Mutational analysis of a minibinder designed against a DUF1871 family protein

The target was a DUF1871 family protein from Thermaceae.

Target sequence: MQDLAAQVQTYLQIYDPLGLGELAPPEQLYGPVVAEIVEQLALVRSAEEAAQAIHRVLYLAYGNQAGSVRNYAELGRDLFRLFQQDA

Starting binder sequence: SNLKGIKKLSDEEFEEKLQRLADIFINVIEAMRKKSAELAQKVLNDYKDIEKSLLENGTESQRKIIRKIFKENIPKMEKLVEEIKKEKAQ

Predicted structure:
């Protein structure tokens, strides 16, 4: 089994949905939510559900700074595909 | 992190992002209320380390903004961490 937490961390760095990657190391910015995202992605059945789950986790942790769920479509699609490959 | 990229930000955009970063860290410290005072303190220490890194890489005008924003927000976070420590000492 791959280290899904490390891969989720990497995709969060790439997409940087909070838009703060220039200011802070990614582990300090996204590290607090990685484990919950991994748990939620194990339960989703579509890219749309993945986007919604990721957005929900970030919204609960960071509030309105998570932005619109529409901004999570590509991140959700890529992470959904990743979890399909490792399942 | 891409700290060299911060110089491309206007002062207004940079200040806005610094305040957003502070608000995020306050939320994370608050979430540590359910977990541990040690984790809350670690999050505050990480925020302070970010200030040091930003000061080393910012322009002169950016350093003024950094000092302003962190001076405003670190005391809020210290108060929150101290509240959490008192709660967990029960």
């Amino acid at each position: 089994m791959q280290d899904l937490a490390a891969q989720v961390q990497t995709y969060l760095q790439i997409y940087d949905p909070l838009g703060l990657g220039e200011l802070a190391p990614p582990e300090q910015l996204y590290g607090p939510v990685v484990a919950e995202i991994v748990e939620q992605l194990a339960l989703v059945r579509s890219a749309e559900e993945a986007a919604q789950a990721i957005h929900r986790v970030l919204y609960l942790a960071y509030g309105n700074q998570a932005g619109s769920v529409r901004n999570y479509a590509e991140l959700g699609r890529d992470l959904f595909r990743l979890f399909q490959q490792d399942a | 992190s891409n700290l060299k990229g911060i110089k491309k930000l206007s002062d207004e955009e940079f200040e806005e992002k610094l305040q957003r970063l502070a608000d995020i860290f306050i939320n994370v410290i608050e979430a540590m209320r359910k977990k541990s005072a040690e984790l809350a303190q670690k999050v505050l220490n990480d925020y302070k380390d970010i200030e040091k890194s930003l000061l080393e890489n910012g322009t002169e005008s950016q350093r003024k903004i950094i000092r302003k924003i962190f001076k405003e927000n670190i005391p809020k976070m210290e108060k929150l961490v101290e509240e959490i420590k008192k709660e967990k000492a029960q």

All structures and binding outcomes described here were predicted by a computer model, not measured.

1. The starting design served as the reference for the first candidate, L54->F. Binder L54, in helix 3, rested against target L23. The mutation caused a large predicted loss, and the binder could no longer be placed reliably on the target. An aromatic ring may have been too bulky for the space beside target L23.

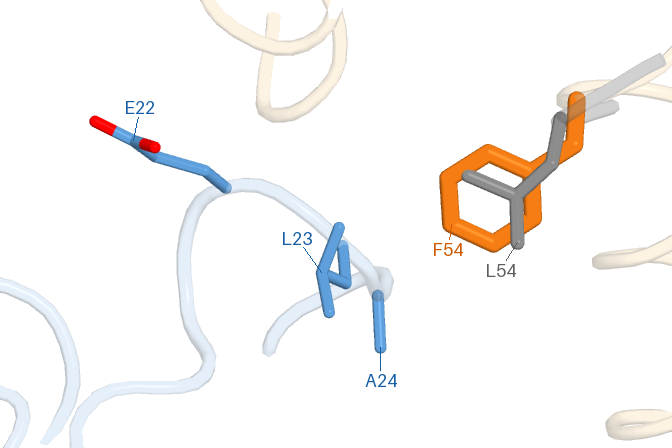
Binder L54->F near target E22, L23 and A24, with the old side chain in gray, the new one in orange and target residues in blue. Only one of the repeated predictions is pictured each time, with dashes for its possible hydrogen bonds; the text goes by what most predictions agree on, which may be fewer bonds.

2. This candidate combined R20->M and I50->W. Binder R20, in helix 2, hydrogen-bonded to target Q65 and the backbone of target L18, and lay against target L20. Binder I50, in helix 3, touched target A24, P25 and Q28. Predicted affinity was far lower, with no well-defined binding mode. Methionine cannot reproduce the side-chain hydrogen bonds of arginine, and tryptophan needs much more room than isoleucine, so either mutation could have been responsible.

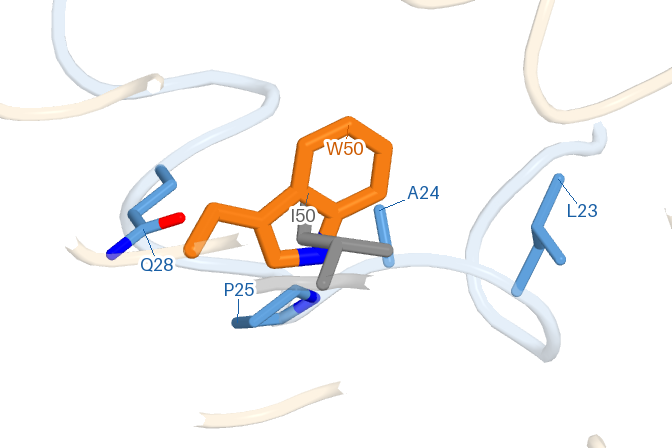
Binder I50->W beside target L23, A24, P25 and Q28.

3. D46->E lengthened an acidic side chain in binder helix 3 that contacted target Q28. It was predicted to be strongly deleterious. The arrangement of the complex became uncertain, leaving no contacts to explain why one extra methylene group mattered so much.

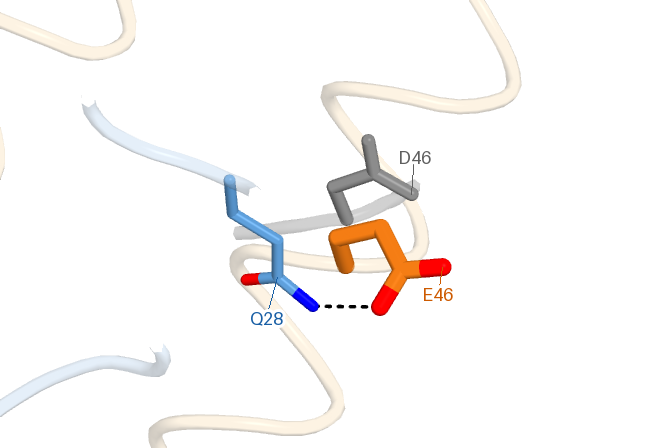
Binder D46->E with target Q28.

4. R20->Y replaced the binder arginine that spanned target L18, L20 and Q65. A large predicted loss followed, and no dependable model of the complex emerged. A rigid tyrosine ring probably could not match the reach of arginine or its ability to donate several hydrogen bonds.

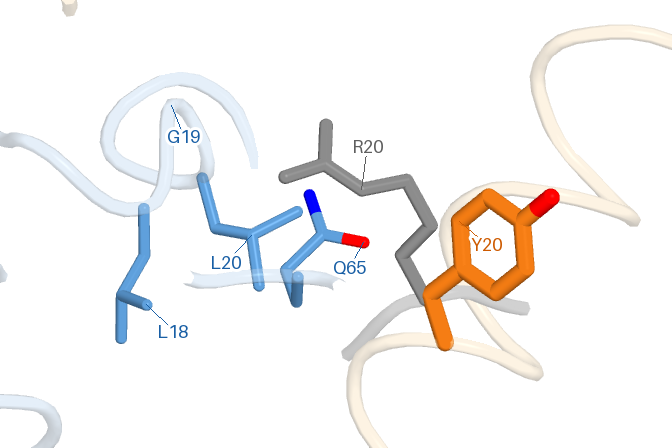
Binder R20->Y among target L18, G19, L20 and Q65.

5. I24->R introduced a charge into binder helix 2, where the isoleucine touched target L18, Y62 and Q65. Predicted affinity fell far below that of the reference, and the position of the binder was unresolved. A long, charged side chain was probably hard to accommodate against this largely nonpolar patch.

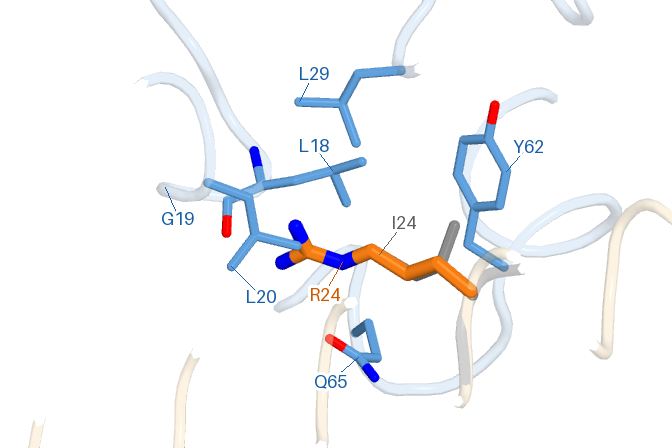
Binder I24->R, overlaid on the reference pose, with target L18, L20, L29, Y62 and Q65.

6. L3->E altered a leucine in binder helix 1 that lay against target L23. The result was a large predicted loss, with no reliable placement of the binder. Several nonpolar binder residues surrounded target L23, and a carboxylate may have been costly to bury among them.

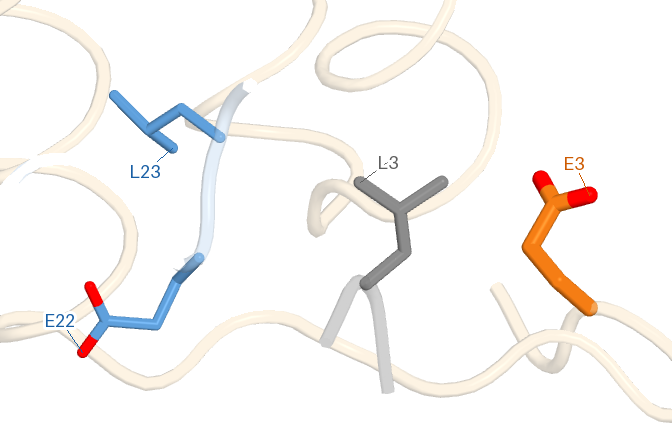
Binder L3->E, overlaid on the reference pose, beside target E22 and L23.

7. N2->K was paired with R20->Y. Binder N2, in helix 1, only grazed target G21 and E22, whereas binder R20 engaged target L18, L20 and Q65. The pair was predicted to be strongly deleterious, and the complex was poorly defined. R20->Y had behaved this way alone, so the lysine offered no evident rescue, and its own effect remained unknown.

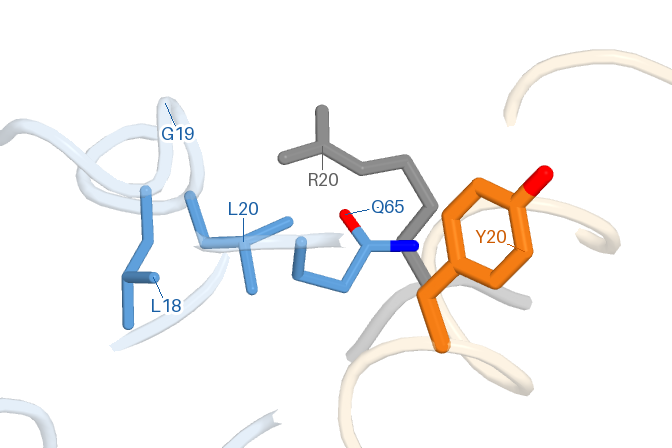
The R20->Y mutation of this binder pair, shown with target L18, G19, L20 and Q65.

8. D46->N removed the charge from the binder aspartate next to target Q28 while roughly keeping its shape. Predicted affinity was much lower, and the model gave no trustworthy geometry. Together with D46->E, this suggested that both length and charge mattered here. However, every candidate so far had unsettled the complex, so the starting prediction may simply have been easy to disrupt.

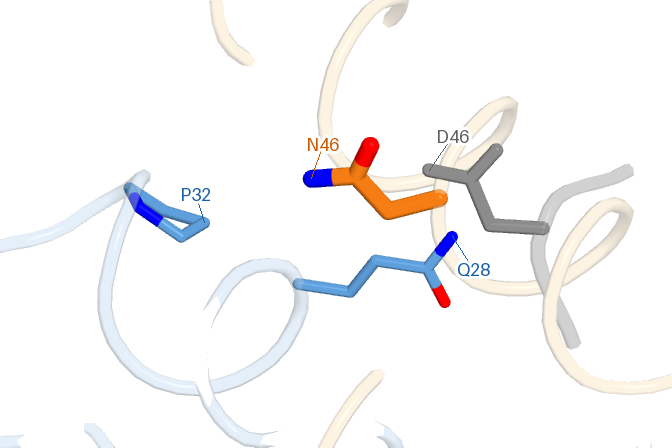
Binder D46->N near target Q28 and P32.

9. L18->A shortened a leucine in binder helix 2 that pressed against target L23. It produced a large predicted gain, and the candidate became the reference. The alanine made only a glancing contact with target L23, while binder D46 acquired a hydrogen bond to target Q28. Removing bulk may have relieved crowding around target L23 and let the binder settle more favorably.

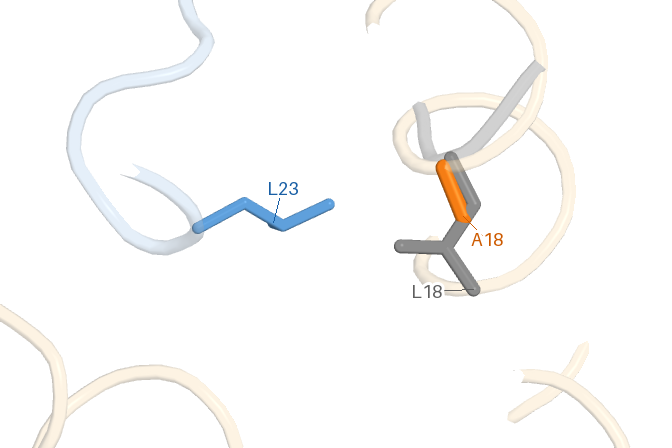
Binder L18->A facing target L23.

10. V28->Y and L54->I were added together to the new reference. Binder V28, in helix 2, touched target P32 and Y62, and binder L54 touched target L23. The combination was predicted to be deleterious. Both new residues kept those partners. Elsewhere, binder L3 reached target A24, binder L9 reached target E22, and binder N27 hydrogen-bonded to the backbone of target Y62. Against this, hydrogen bonds were lost between binder D46 and target Q28, and between the binder R20 backbone and target Q65. The interface seemed to have shifted unfavorably, though neither mutation could be singled out.

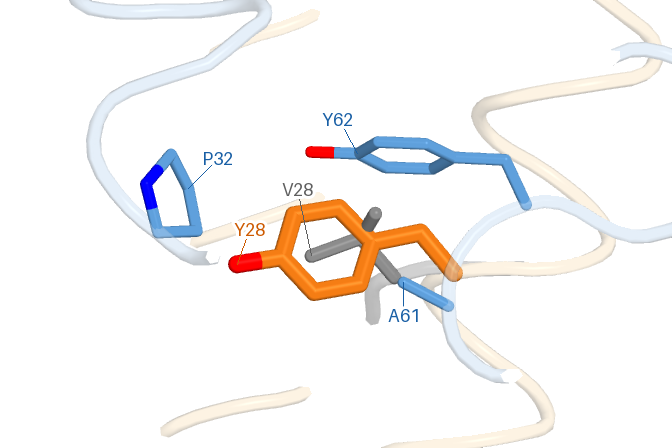
Binder V28->Y alongside target P32, A61 and Y62.

11. N45->D changed a residue in binder helix 3 that had no persistent contact with the target. It was predicted to be neutral, and the reference was retained. The aspartate also made no lasting contact, which probably explained why the added charge mattered little.

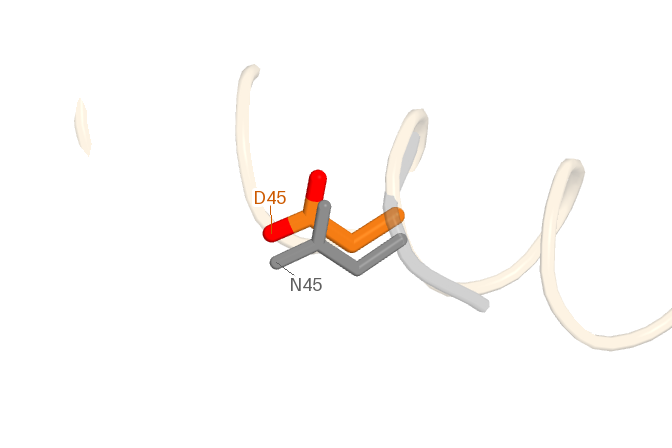
Binder N45->D, with no target residue near enough to be shown.

12. This candidate carried N2->Y and R20->S. Binder N2 brushed target G21 and E22, and binder R20 hydrogen-bonded to target L18 and Q65 while lying against target L20. Predicted affinity was far lower. The tyrosine met target L23, A24 and P25 and formed a main-chain hydrogen bond with target G21. The serine still touched target L20 and hydrogen-bonded to target Q65, but the bond to target L18 and the one from its own backbone to target Q65 were gone. Binder K17 also lost its salt bridge to target E22, and binder L3 and L21 changed partners. The new contacts apparently did not offset these losses, although the two mutations were not tested separately.

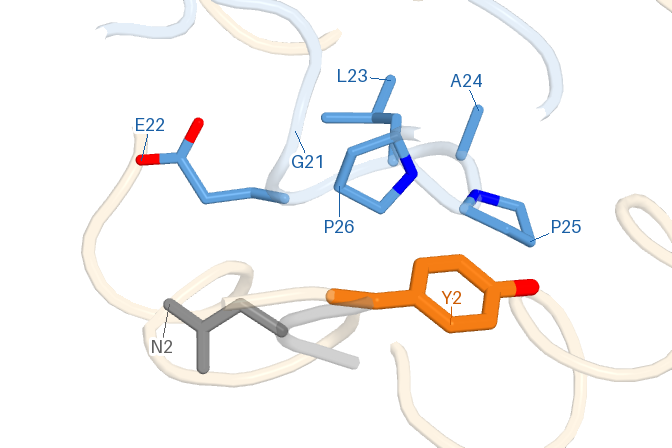
Binder N2->Y beside the target stretch from G21 to P26.

13. N27->H replaced an asparagine in binder helix 2 that lightly touched target A61 and Y62. The mutation was predicted to be beneficial and joined L18->A in the reference. The histidine lay against target A61, Y62 and G63 and hydrogen-bonded to the backbone of target A61. Nearby, binder I24 exchanged target L18 for target L20. A flat ring with polar nitrogens probably suited the end of this target helix, where it could both cover surface and reach exposed backbone.

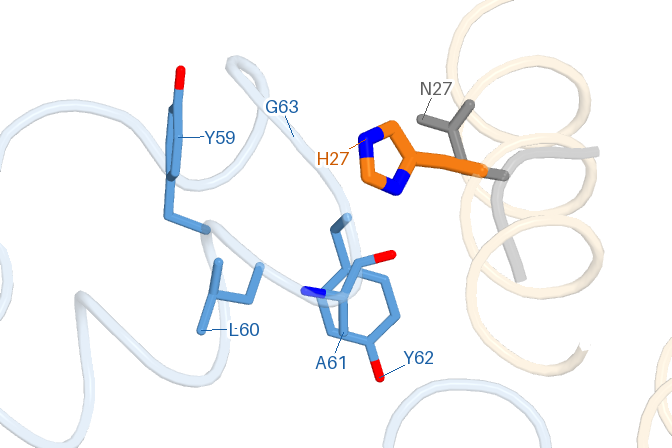
Binder N27->H with target Y59, L60, A61, Y62 and G63.

14. I50->Y enlarged a residue in binder helix 3 that now contacted target A24 and Q28. The predicted loss was large. The tyrosine kept both partners, added target P25 and hydrogen-bonded to target Q28. However, binder L21 came away from target L20 and L23, and the binder R20 backbone lost its hydrogen bond to target Q65. The ring may have acted as a wedge, gaining local contacts at the expense of those in binder helix 2.

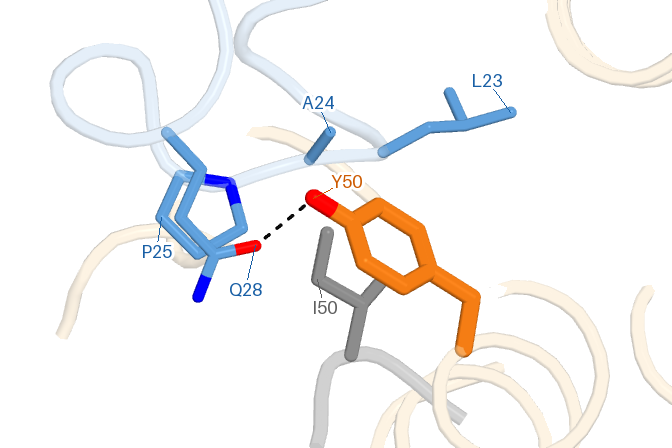
Binder I50->Y near target L23, A24, P25 and Q28.

15. I24->A and V43->F were introduced together. Binder I24 touched target L20, Y62 and Q65, whereas binder V43, in helix 3, had no stable target partner. Predicted affinity was higher, and both mutations were carried into the reference. The alanine still met target Y62 and Q65, and the phenylalanine reached target P32, which binder V28 no longer touched. Binder D23 gained contact with target Q65, binder R20 bonded to the backbone of Q65 in place of the bond made through its own backbone, and binder L21 lost target L23. Less bulk at one site and more reach at the other may have improved the fit, but neither mutation could be credited alone.

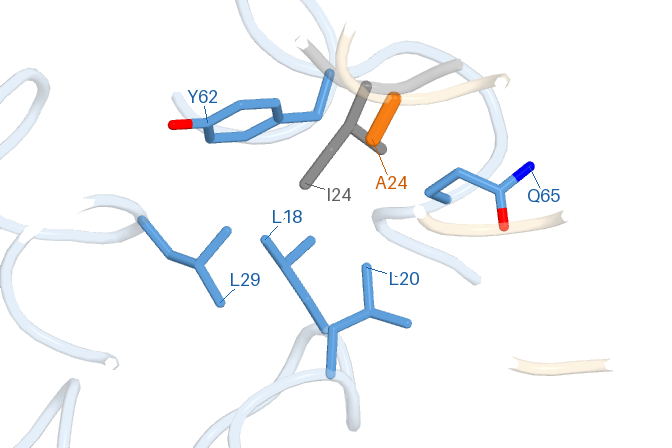
Binder I24->A among target L18, L20, L29, Y62 and Q65.

16. H27->R replaced the binder histidine, which in this reference covered target A61, Y62 and G63 and hydrogen-bonded to the backbone of target L60. It was predicted to be strongly deleterious. The arginine retained only the contact with target Y62. As histidine had also outperformed asparagine, its compact ring seemed to matter more than hydrogen-bonding capacity alone.

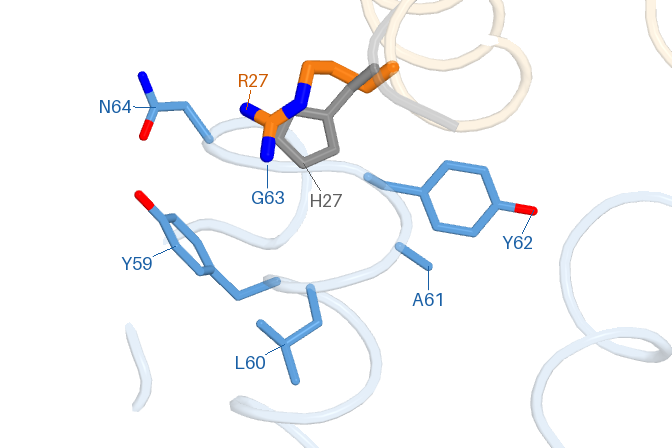
Binder H27->R beside the target stretch from Y59 to N64.

17. F14->W enlarged an aromatic residue in binder helix 2 that rested on target L23. Predicted affinity was essentially unchanged, and the reference kept phenylalanine. The tryptophan maintained the contact, while binder L9 gained target E22 and binder L21 gained target A24, without evident benefit. Either ring appeared sufficient at this site.

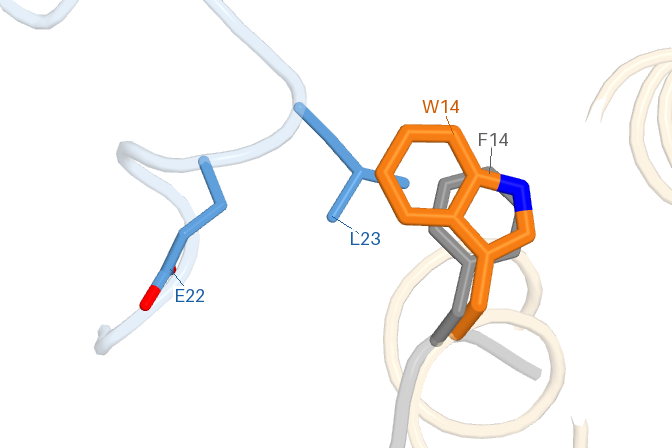
Binder F14->W with target E22 and L23.

18. L21->Y altered a leucine in binder helix 2 that contacted target L20. It led to a large predicted loss. The tyrosine touched target L20, L23, A24 and L29, but binder F14 lost target L23 and binder D23 lost target Q65. The larger side chain may have displaced other parts of the interface or placed its hydroxyl in nonpolar surroundings.

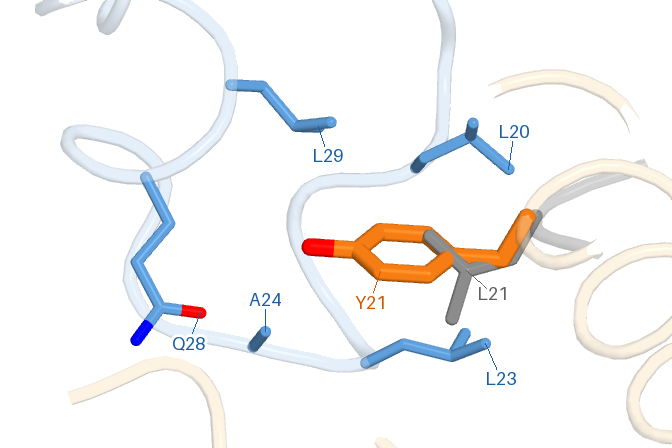
Binder L21->Y among target L20, L23, A24, Q28 and L29.

The best design overall was candidate 15, which carried L18->A, I24->A, N27->H and V43->F. Its predicted affinity was far higher than that of the starting design, and its interface was modelled with confidence.

Final binder sequence: SNLKGIKKLSDEEFEEKAQRLADAFIHVIEAMRKKSAELAQKFLNDYKDIEKSLLENGTESQRKIIRKIFKENIPKMEKLVEEIKKEKAQ

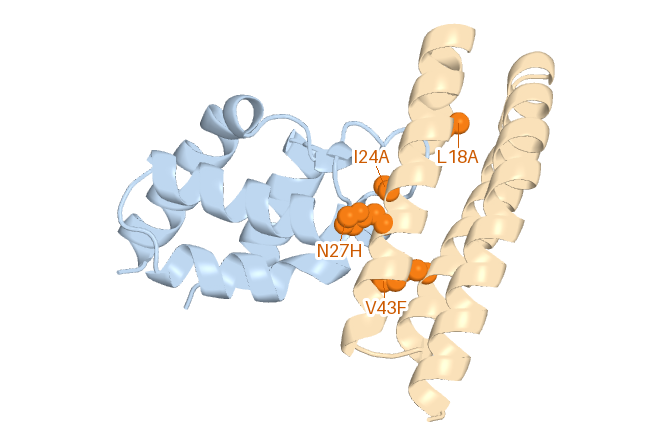
The whole final complex, with the target in pale blue, the binder in pale orange and side chains that differ from the start as orange spheres.

The predictions favored a binder that enclosed the target loop from L18 to P25 without crowding it. Nonpolar binder residues I6, F14 and L54 surrounded target L23, binder L21 met target L20, and binder I50 met target A24. Alanine was preferred to leucine at binder position 18, and position 14 accepted either phenylalanine or tryptophan. Long basic side chains supplied polar anchors: binder K17 paired with target E22 and the backbone of target G19, while binder R20 bridged target L18 and Q65. Around target Y62, the predictions favored histidine at binder position 27, with valine retained at 28. They also favored, as a pair, a small residue at binder position 24 and an aromatic one at 43 reaching target P32. Aspartate was preferred at binder position 46, beside target Q28.

The predictions argued against aromatic residues at binder positions 21, 50 and 54, arginine at 27, and replacement of binder R20. Glutamate at binder position 3 and arginine at 24 were also disfavored, though these, like the mutations at 46 and L54->F, were tested only on the possibly fragile starting design. Larger side chains that added local contacts were disfavored when established contacts with the target loop around L23 gave way, with the exception of V43->F, which came together with the shortening of binder I24.